Target, a membrane-binding protein from Flavobacteriia: MKALMTICGLLFLSFGFAQEVKPTAEEIAPDTYRVKYYHDNGKVMHEGNYVDGKSNGLWKSYDENGGLIAEGSFKDGKKAGLWNFYKGNEVSSVSYEDNTIAEVKKFYTNNLAVK

Starting minibinder, 65 residues: MSKLEKLLKKAEEQDKKYKELGALTKAGNRKKFVELLYKKAKEDPIYFALNPGAQVEIEDYLKKQ

A model of the two together, with the target as the first chain:
């Protein structure tokens, strides 16, 4: 009884066959590639650009529900400038200088009261 | 191999490590998660920026201040 009830799966097998949603990349300018990494459920996990093989510009990361968990910039493969990291209702705002933390500030938001 | 193909190959290798780190987090194995995170972050700092690893880096910074 249970096998007959649960095998809606021919269509699933054709789309979810590998459970390995591989990264994608697209050249958007000379030596500049927009890359996306995906969770196993197909939602974006990380996205940003590579320039000359190094992370550059804005990068974002998301949880399995599509919620933003990190954002900030790279310059020449190194974290630079302001980064925000989200965990529950806590925001860690981190300033980087040449991939090194220079300052951390923490904020709390009522809009992210997650249990 | 083209630049795009090299980039995709690198991205696929990193993707496996992101998912390995994620599995350690879901299993609650923080000690192994931290050990693997630091090892990988020496190779590429994106690992601190793109997963729960940023919290570890932030905590370590705050302990030193």
């Amino acid at each position: 009884m249970k096998a007959l009830m649960t095998i809606c799966g021919l269509l699933f097998l054709s789309f979810g066959f590998a459970q390995e949603v591989k990264p994608t990349a697209e050249e958007i300018a000379p030596d500049t590639y927009r890359v996306k990494y995906y969770h196993d459920n197909g939602k974006v996990m990380h996205e940003g650009n590579y320039v000359d093989g190094k992370s550059n510009g804005l990068w974002k990361s998301y949880d399995e529900n599509g919620g933003l968990i990190a954002e900030g910039s790279f310059k020449d493969g190194k974290k630079a400038g302001l980064w925000n990291f989200y965990k529950g209702n806590e925001v860690s705002s981190v300033s980087y200088e040449d991939n090194t933390i220079a300052e951390v500030k923490k904020f709390y938001t009522n809009n992210l009261a997650v249990k | 191999m083209s630049k795009l193909e090299k980039l995709l190959k690198k991205a696929e290798e990193q993707d496996k490590k992101y998912k390995e780190l994620g599995a350690l987090t879901k299993a609650g194995n923080r000690k192994k998660f931290v050990e693997l995170l630091y090892k990988k972050a020496k190779e590429d700092p994106i690992y601190f920026a793109l997963n729960p690893g940023a919290q570890v880096e932030i905590e370590d910074y705050l302990k030193k201040q």

The site lies mostly on the target's strands. Binder helix 1 runs across target Pro23, Tyr33, Tyr37 and Tyr50. Helix 3 and the following loop meet target His46, Trp59, Phe74 and Trp83, while helix 4 covers target Phe85, Ile101 and Val104.

All structures and binding outcomes here are computational estimates, and none has been measured. Every mutation is in the binder, and each variant is compared with the parent sequence, the best design up to that point.

## Variant 1: Tyr18Phe

Binder Tyr18, in helix 1, rests against target Tyr37, Met45 and His46. The modeled complex suggests that Tyr18Phe tightens binding, and this variant becomes the parent sequence. Phenylalanine keeps the same neighbors, so the ring seems to be the useful part, and removing the hydroxyl may make it easier to bury.

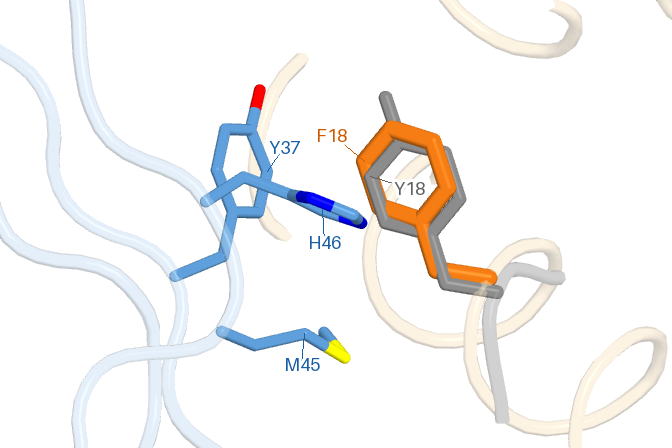
Tyr18Phe, with the old side chain in gray, the new one in orange, and target Tyr37, Met45 and His46 in blue. These views use one predicted model apiece and draw its polar contacts as dashes; the description keeps to bonds found in a majority of the models.

## Variant 2: Lys3Phe

Binder Lys3, early in helix 1, forms a salt bridge with target Asp31. Should Lys3Phe be adopted, the target is predicted to be held more weakly, so lysine stays. The ring reaches target Tyr33, Asp52 and Gly53, which apparently does not repay the lost charge pair.

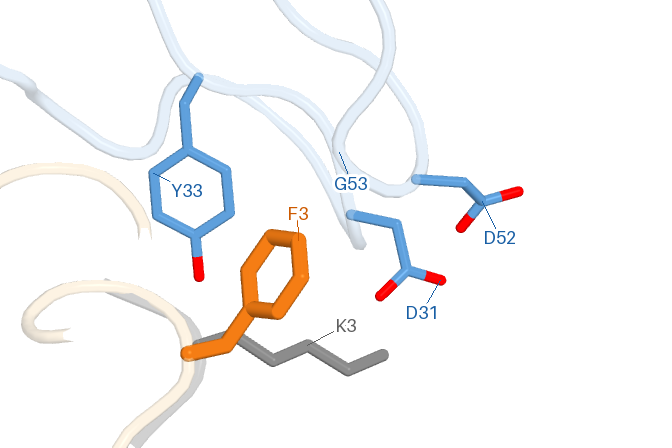
Lys3Phe with target Asp31, Tyr33, Asp52 and Gly53.

## Variant 3: Lys26Glu and Leu50Ile

Binder Lys26, in helix 1, pairs with target Glu64, and binder Leu50, in the loop, contacts target His46. With Lys26Glu and Leu50Ile, the binder is expected to bind about as strongly, and neither is kept. Isoleucine still meets His46, while glutamate puts a like charge near Glu64. The salt bridge may matter little, unless the two mutations offset each other.

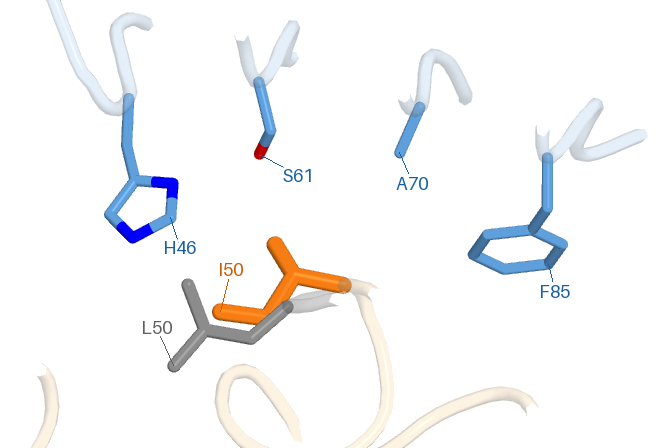
Leu50Ile with target His46, Ser61, Ala70 and Phe85.

## Variant 4: Glu12Ser

Binder Glu12, in helix 1, only grazes target Lys22 and Pro23. In the presence of Glu12Ser, predicted binding appears essentially unaffected, and the parent sequence stands. Serine retains a faint contact with Pro23, consistent with a peripheral position that contributes little.

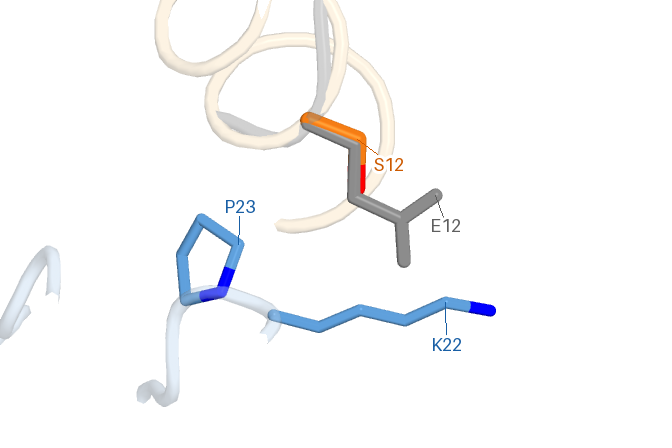
Glu12Ser with target Lys22 and Pro23.

## Variant 5: Phe18Arg

Binder Phe18 lies against target Tyr37, Met45 and His46. The model suggests that Phe18Arg loosens binding greatly, so phenylalanine stays. Arginine keeps only Tyr37. Elsewhere, binder Gln14, Lys26 and Pro45 lose their respective contacts with target Tyr50, Glu64 and Asn99. A charge in this largely nonpolar patch probably unsettles the wider interface.

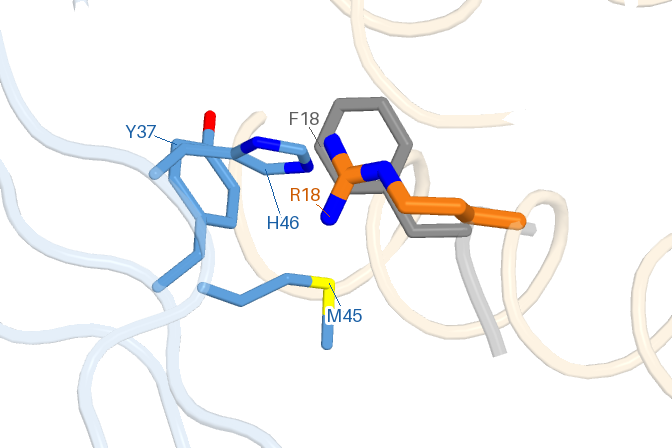
Phe18Arg with target Tyr37, Met45 and His46.

## Variant 6: Asp15Trp and Tyr61Phe

Binder Asp15, in helix 1, contacts target Pro23 and Tyr37. Binder Tyr61, in helix 4, covers target Ile101 and Val104 and hydrogen-bonds to the backbone of target Ala102. Should Asp15Trp and Tyr61Phe be adopted, the target is expected to be held about equally tightly. Neither is carried forward.

Tryptophan spreads over target Glu20 through Pro23 and Tyr37, and bonds to the backbone of target Tyr38. Binder Lys19 gives up its own bond to that backbone and pairs with Glu20. Phenylalanine keeps the nonpolar contacts but loses the Ala102 bond, so gains and losses may cancel.

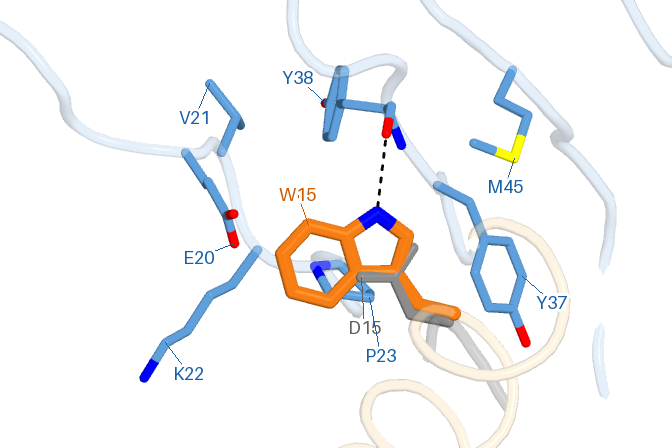
Asp15Trp with target Glu20 through Pro23, Tyr37 and Tyr38.

## Variant 7: Ala11Gly

Binder Ala11, in helix 1, nestles against target Pro23 and Tyr37. If the binder carries Ala11Gly, it is predicted to bind less strongly, so alanine stays. Glycine hardly reaches either residue. Losing the methyl group probably leaves a gap and may also destabilize the helix.

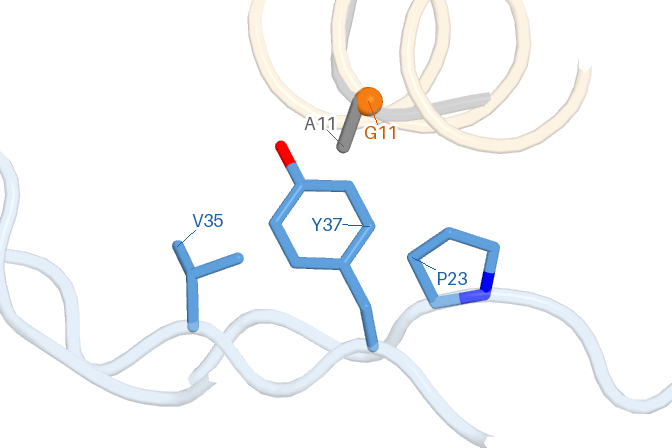
Ala11Gly with target Pro23, Val35 and Tyr37.

## Variant 8: Ala49Ser and Glu57Lys

Binder Ala49, in helix 3, sits on target Trp83. Binder Glu57, in helix 4, pairs with target Lys79 and lies along target Tyr96 and Ile101, hydrogen-bonding to the tyrosine. With Ala49Ser and Glu57Lys present, modeled binding appears diminished, and both are dropped.

Serine contacts target Phe74 and Lys79 instead, while the new lysine merely brushes Ile101. Reversing the charge beside Lys79 is a plausible cause, though neither mutation is tested alone.

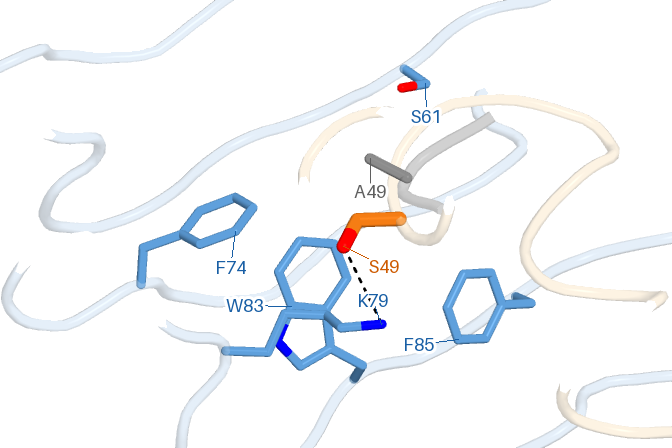
Ala49Ser with target Phe74, Lys79 and Trp83.

## Variant 9: Ile46Trp and Glu57Leu

Binder Ile46, in helix 3, leans on target Trp59 and Phe74, while binder Glu57 engages target Lys79, Tyr96 and Ile101. Modeling suggests that Ile46Trp with Glu57Leu loosens binding greatly, and the parent sequence stands. The variant cannot be placed reliably on the target, so its contacts are unknown. Added bulk, loss of the glutamate's polar bonds, or both could be responsible.

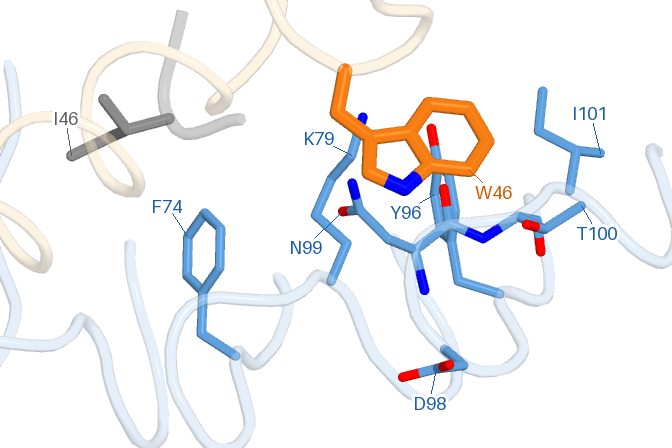
Ile46Trp, with the variant laid onto the parent's pose, near target Phe74, Lys79, Tyr96 and Asn99.

## Variant 10: Asp15Ile and Gln55Trp

Binder Asp15 meets target Pro23 and Tyr37, and binder Gln55, in helix 4, just reaches target Lys87. Should Asp15Ile and Gln55Trp be adopted, the predicted hold on the target is weaker, so neither is kept.

Isoleucine adds target Met45, tryptophan lies over target Phe85, Tyr86, Lys87 and Ser92, and binder Lys19 loses its bond to the backbone of target Tyr38. The added nonpolar contact brings no net benefit, and the contacts do not show which mutation is at fault.

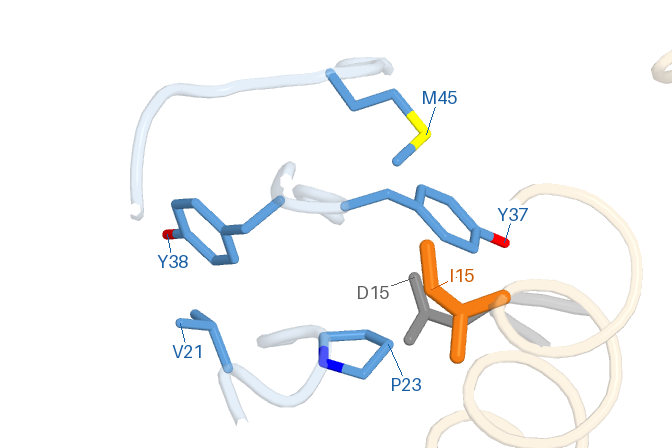
Asp15Ile with target Pro23, Tyr37, Tyr38 and Met45.

## Variant 11: Ile46Glu

Binder Ile46 touches the rings of target Trp59 and Phe74. If mutated by Ile46Glu, the binder is expected to bind about as strongly, and the parent sequence is retained. Glutamate only skims target Lys54 and Gly77. Binder Gln14 loses its bonds to target Tyr37 and Tyr50, and binder Pro45 leaves target Asn99. The contacts do not explain why these losses are tolerated.

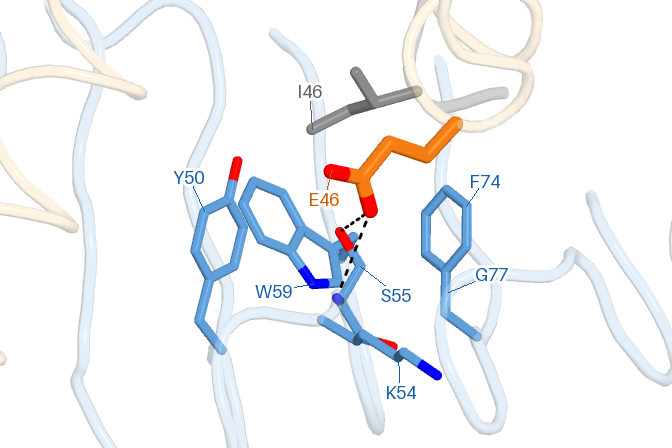
Ile46Glu with target Lys54, Trp59, Phe74 and Gly77.

## Variant 12: Ala11Gln

The methyl group of binder Ala11 fits against target Pro23 and Tyr37. In the presence of Ala11Gln, computed binding appears sharply diminished, so alanine stays. No dependable model of the complex emerges. Taken with the glycine result, this suggests a space that suits a methyl group but cannot hold a long polar side chain.

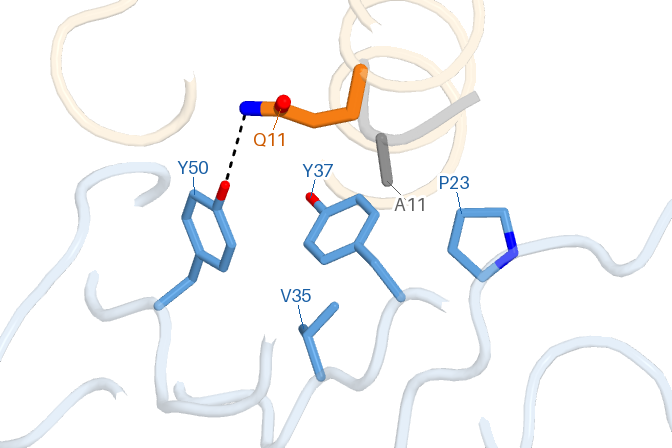
Ala11Gln with target Pro23, Val35, Tyr37 and Tyr50.

## Variant 13: Leu4Lys and Phe48Leu

Binder Leu4, in helix 1, contacts target Ala25 and Tyr33, and binder Phe48, in helix 3, grazes target Lys79. The modeled complex suggests that Leu4Lys with Phe48Leu tightens binding, and both enter the parent sequence. Lysine keeps only Tyr33, and leucine remains at the fringe of Lys79. These contacts neither explain the gain nor assign it to one mutation.

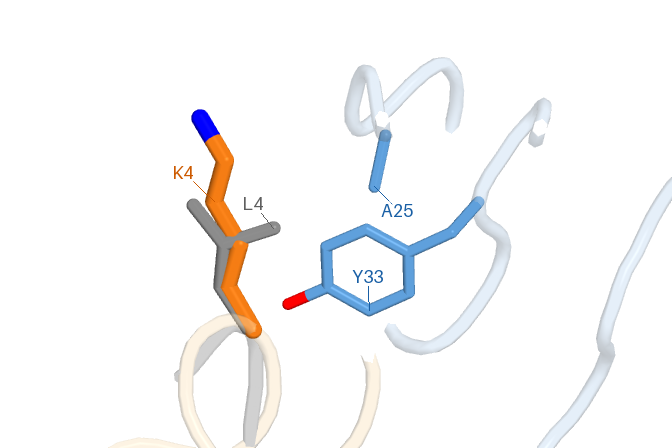
Leu4Lys with target Ala25 and Tyr33.

## Variant 14: Asn51Gly

Binder Asn51, in the loop before helix 4, rests on target Ile69. Should Asn51Gly be adopted, the target is predicted to be held more tightly, and the mutation is carried forward. Glycine makes only slight contact with target His46. The benefit may lie in the backbone, since glycine allows loop shapes that strain other residues.

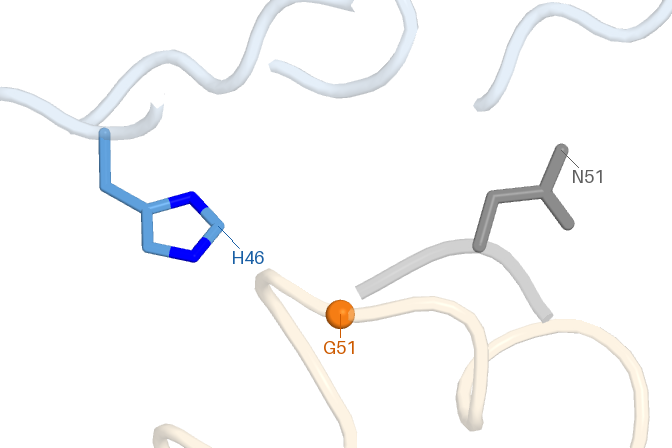
Asn51Gly beside target His46, with the old binder laid onto the new pose.

## Variant 15: Thr25Tyr and Leu48Met

Binder Thr25, in helix 1, has no consistent partner on the target, and binder Leu48 brushes target Lys79. With Thr25Tyr and Leu48Met, the binder is expected to bind more strongly, and both join the parent sequence.

Tyrosine just reaches target Lys87, and methionine stays marginal to Lys79. In the loop, binder Leu50 trades backbone hydrogen bonds to target His46 and Ser61 for packing against that serine, which now bonds to the backbone of binder Gly51. The gain may therefore be indirect, and neither mutation can be credited alone.

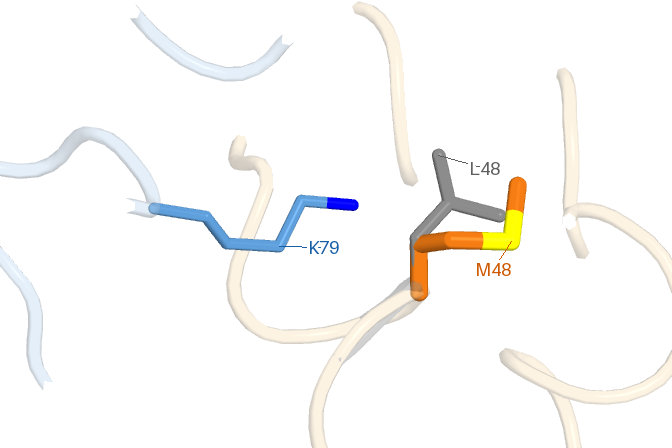
Leu48Met with target Lys79.

## Variant 16: Ile46Met

Binder Ile46 still lies against target Trp59 and Phe74. In the presence of Ile46Met, predicted binding appears about the same, so isoleucine stays. Methionine keeps both contacts and adds target Tyr50. As with glutamate, the amount of packing here seems to count for little.

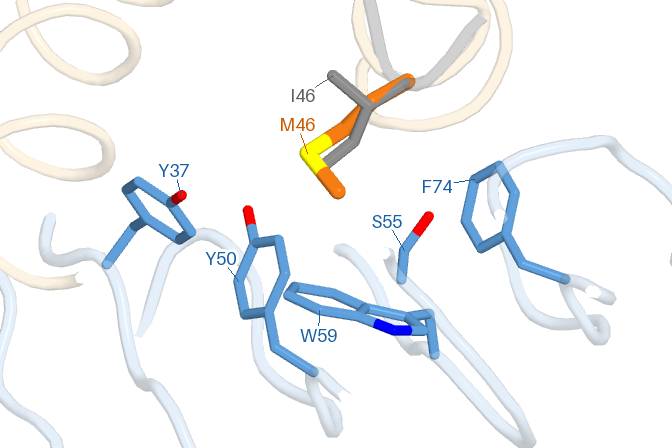
Ile46Met with target Tyr50, Trp59 and Phe74.

## Variant 17: Lys26Asn

Binder Lys26 forms a salt bridge with target Glu64. The modeled complex suggests that Lys26Asn leaves binding essentially unchanged, and it is not kept. Asparagine finds no lasting partner, while binder Phe18 regains contact with target Met45. Together with variant 3, this suggests that the bridge is dispensable.

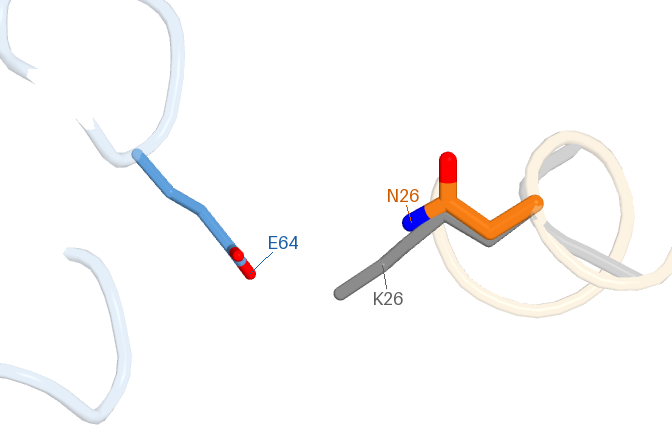
Lys26Asn with target Glu64.

## Variant 18: Ile46Leu and Leu50Tyr

Binder Ile46 meets target Trp59 and Phe74, and binder Leu50 now sits among target His46, Trp59, Ser61 and Trp83. Should Ile46Leu and Leu50Tyr be adopted, the target is expected to be held more weakly, so the parent sequence stands.

The new leucine preserves isoleucine's contacts, but the tyrosine keeps only His46. Binder Gly51 loses its bond to Ser61, and binder Ala49 and Leu62 part from target Lys79 and Val104, respectively. Tyrosine may be too bulky for this hollow, although its effect is not isolated.

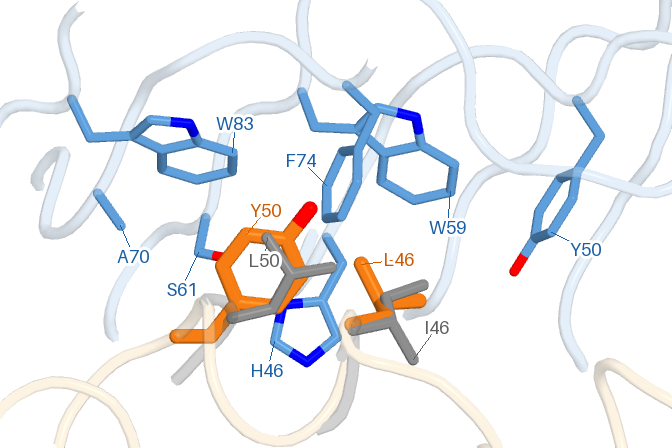
Leu50Tyr and Ile46Leu with target His46, Trp59, Ser61, Phe74 and Trp83.

## The resulting design

Variant 15 ranks best overall: MSKKEKLLKKAEEQDKKFKELGALYKAGNRKKFVELLYKKAKEDPIYMALGPGAQVEIEDYLKKQ

It differs from the start by Leu4Lys, Tyr18Phe, Thr25Tyr, Phe48Met and Asn51Gly. It is predicted to bind far better, and its interface is modeled with confidence.

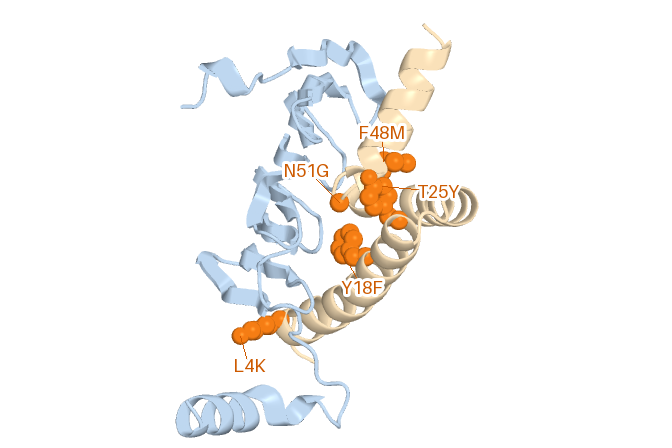
The whole final complex, with the target pale blue, the binder pale orange and side chains that differ from the start as orange spheres.

## What the target wants

Along binder helix 1, the predictions favor lysine at position 3 opposite target Asp31, alanine at 11 against target Pro23 and Tyr37, and a nonpolar ring at 18 beside target Tyr37 and His46. They disfavor phenylalanine at 3 and glycine at 11, and strongly disfavor glutamine at 11 and arginine at 18.

In the binder's loop they favor glycine at 51. Paired mutations point, less certainly, to a branched aliphatic residue rather than tyrosine at 50, and to glutamate rather than lysine or leucine at 57, facing target Lys79 and Tyr96. Binder Lys4, Tyr25 and Met48 are likewise supported only in combination. Binder Leu7, Leu8, Ala54, Ile58 and Leu62 cover nonpolar surface on the target's strands, and binder Gln14 bonds to target Tyr37 and Tyr50, but none of these is varied.

Binder positions 12, 26 and 46 tolerate some change, though tryptophan at 46 remains suspect. Overall, the predictions favor side chains that match the available space and charge, and give little reason to add bulk simply to touch more of the target.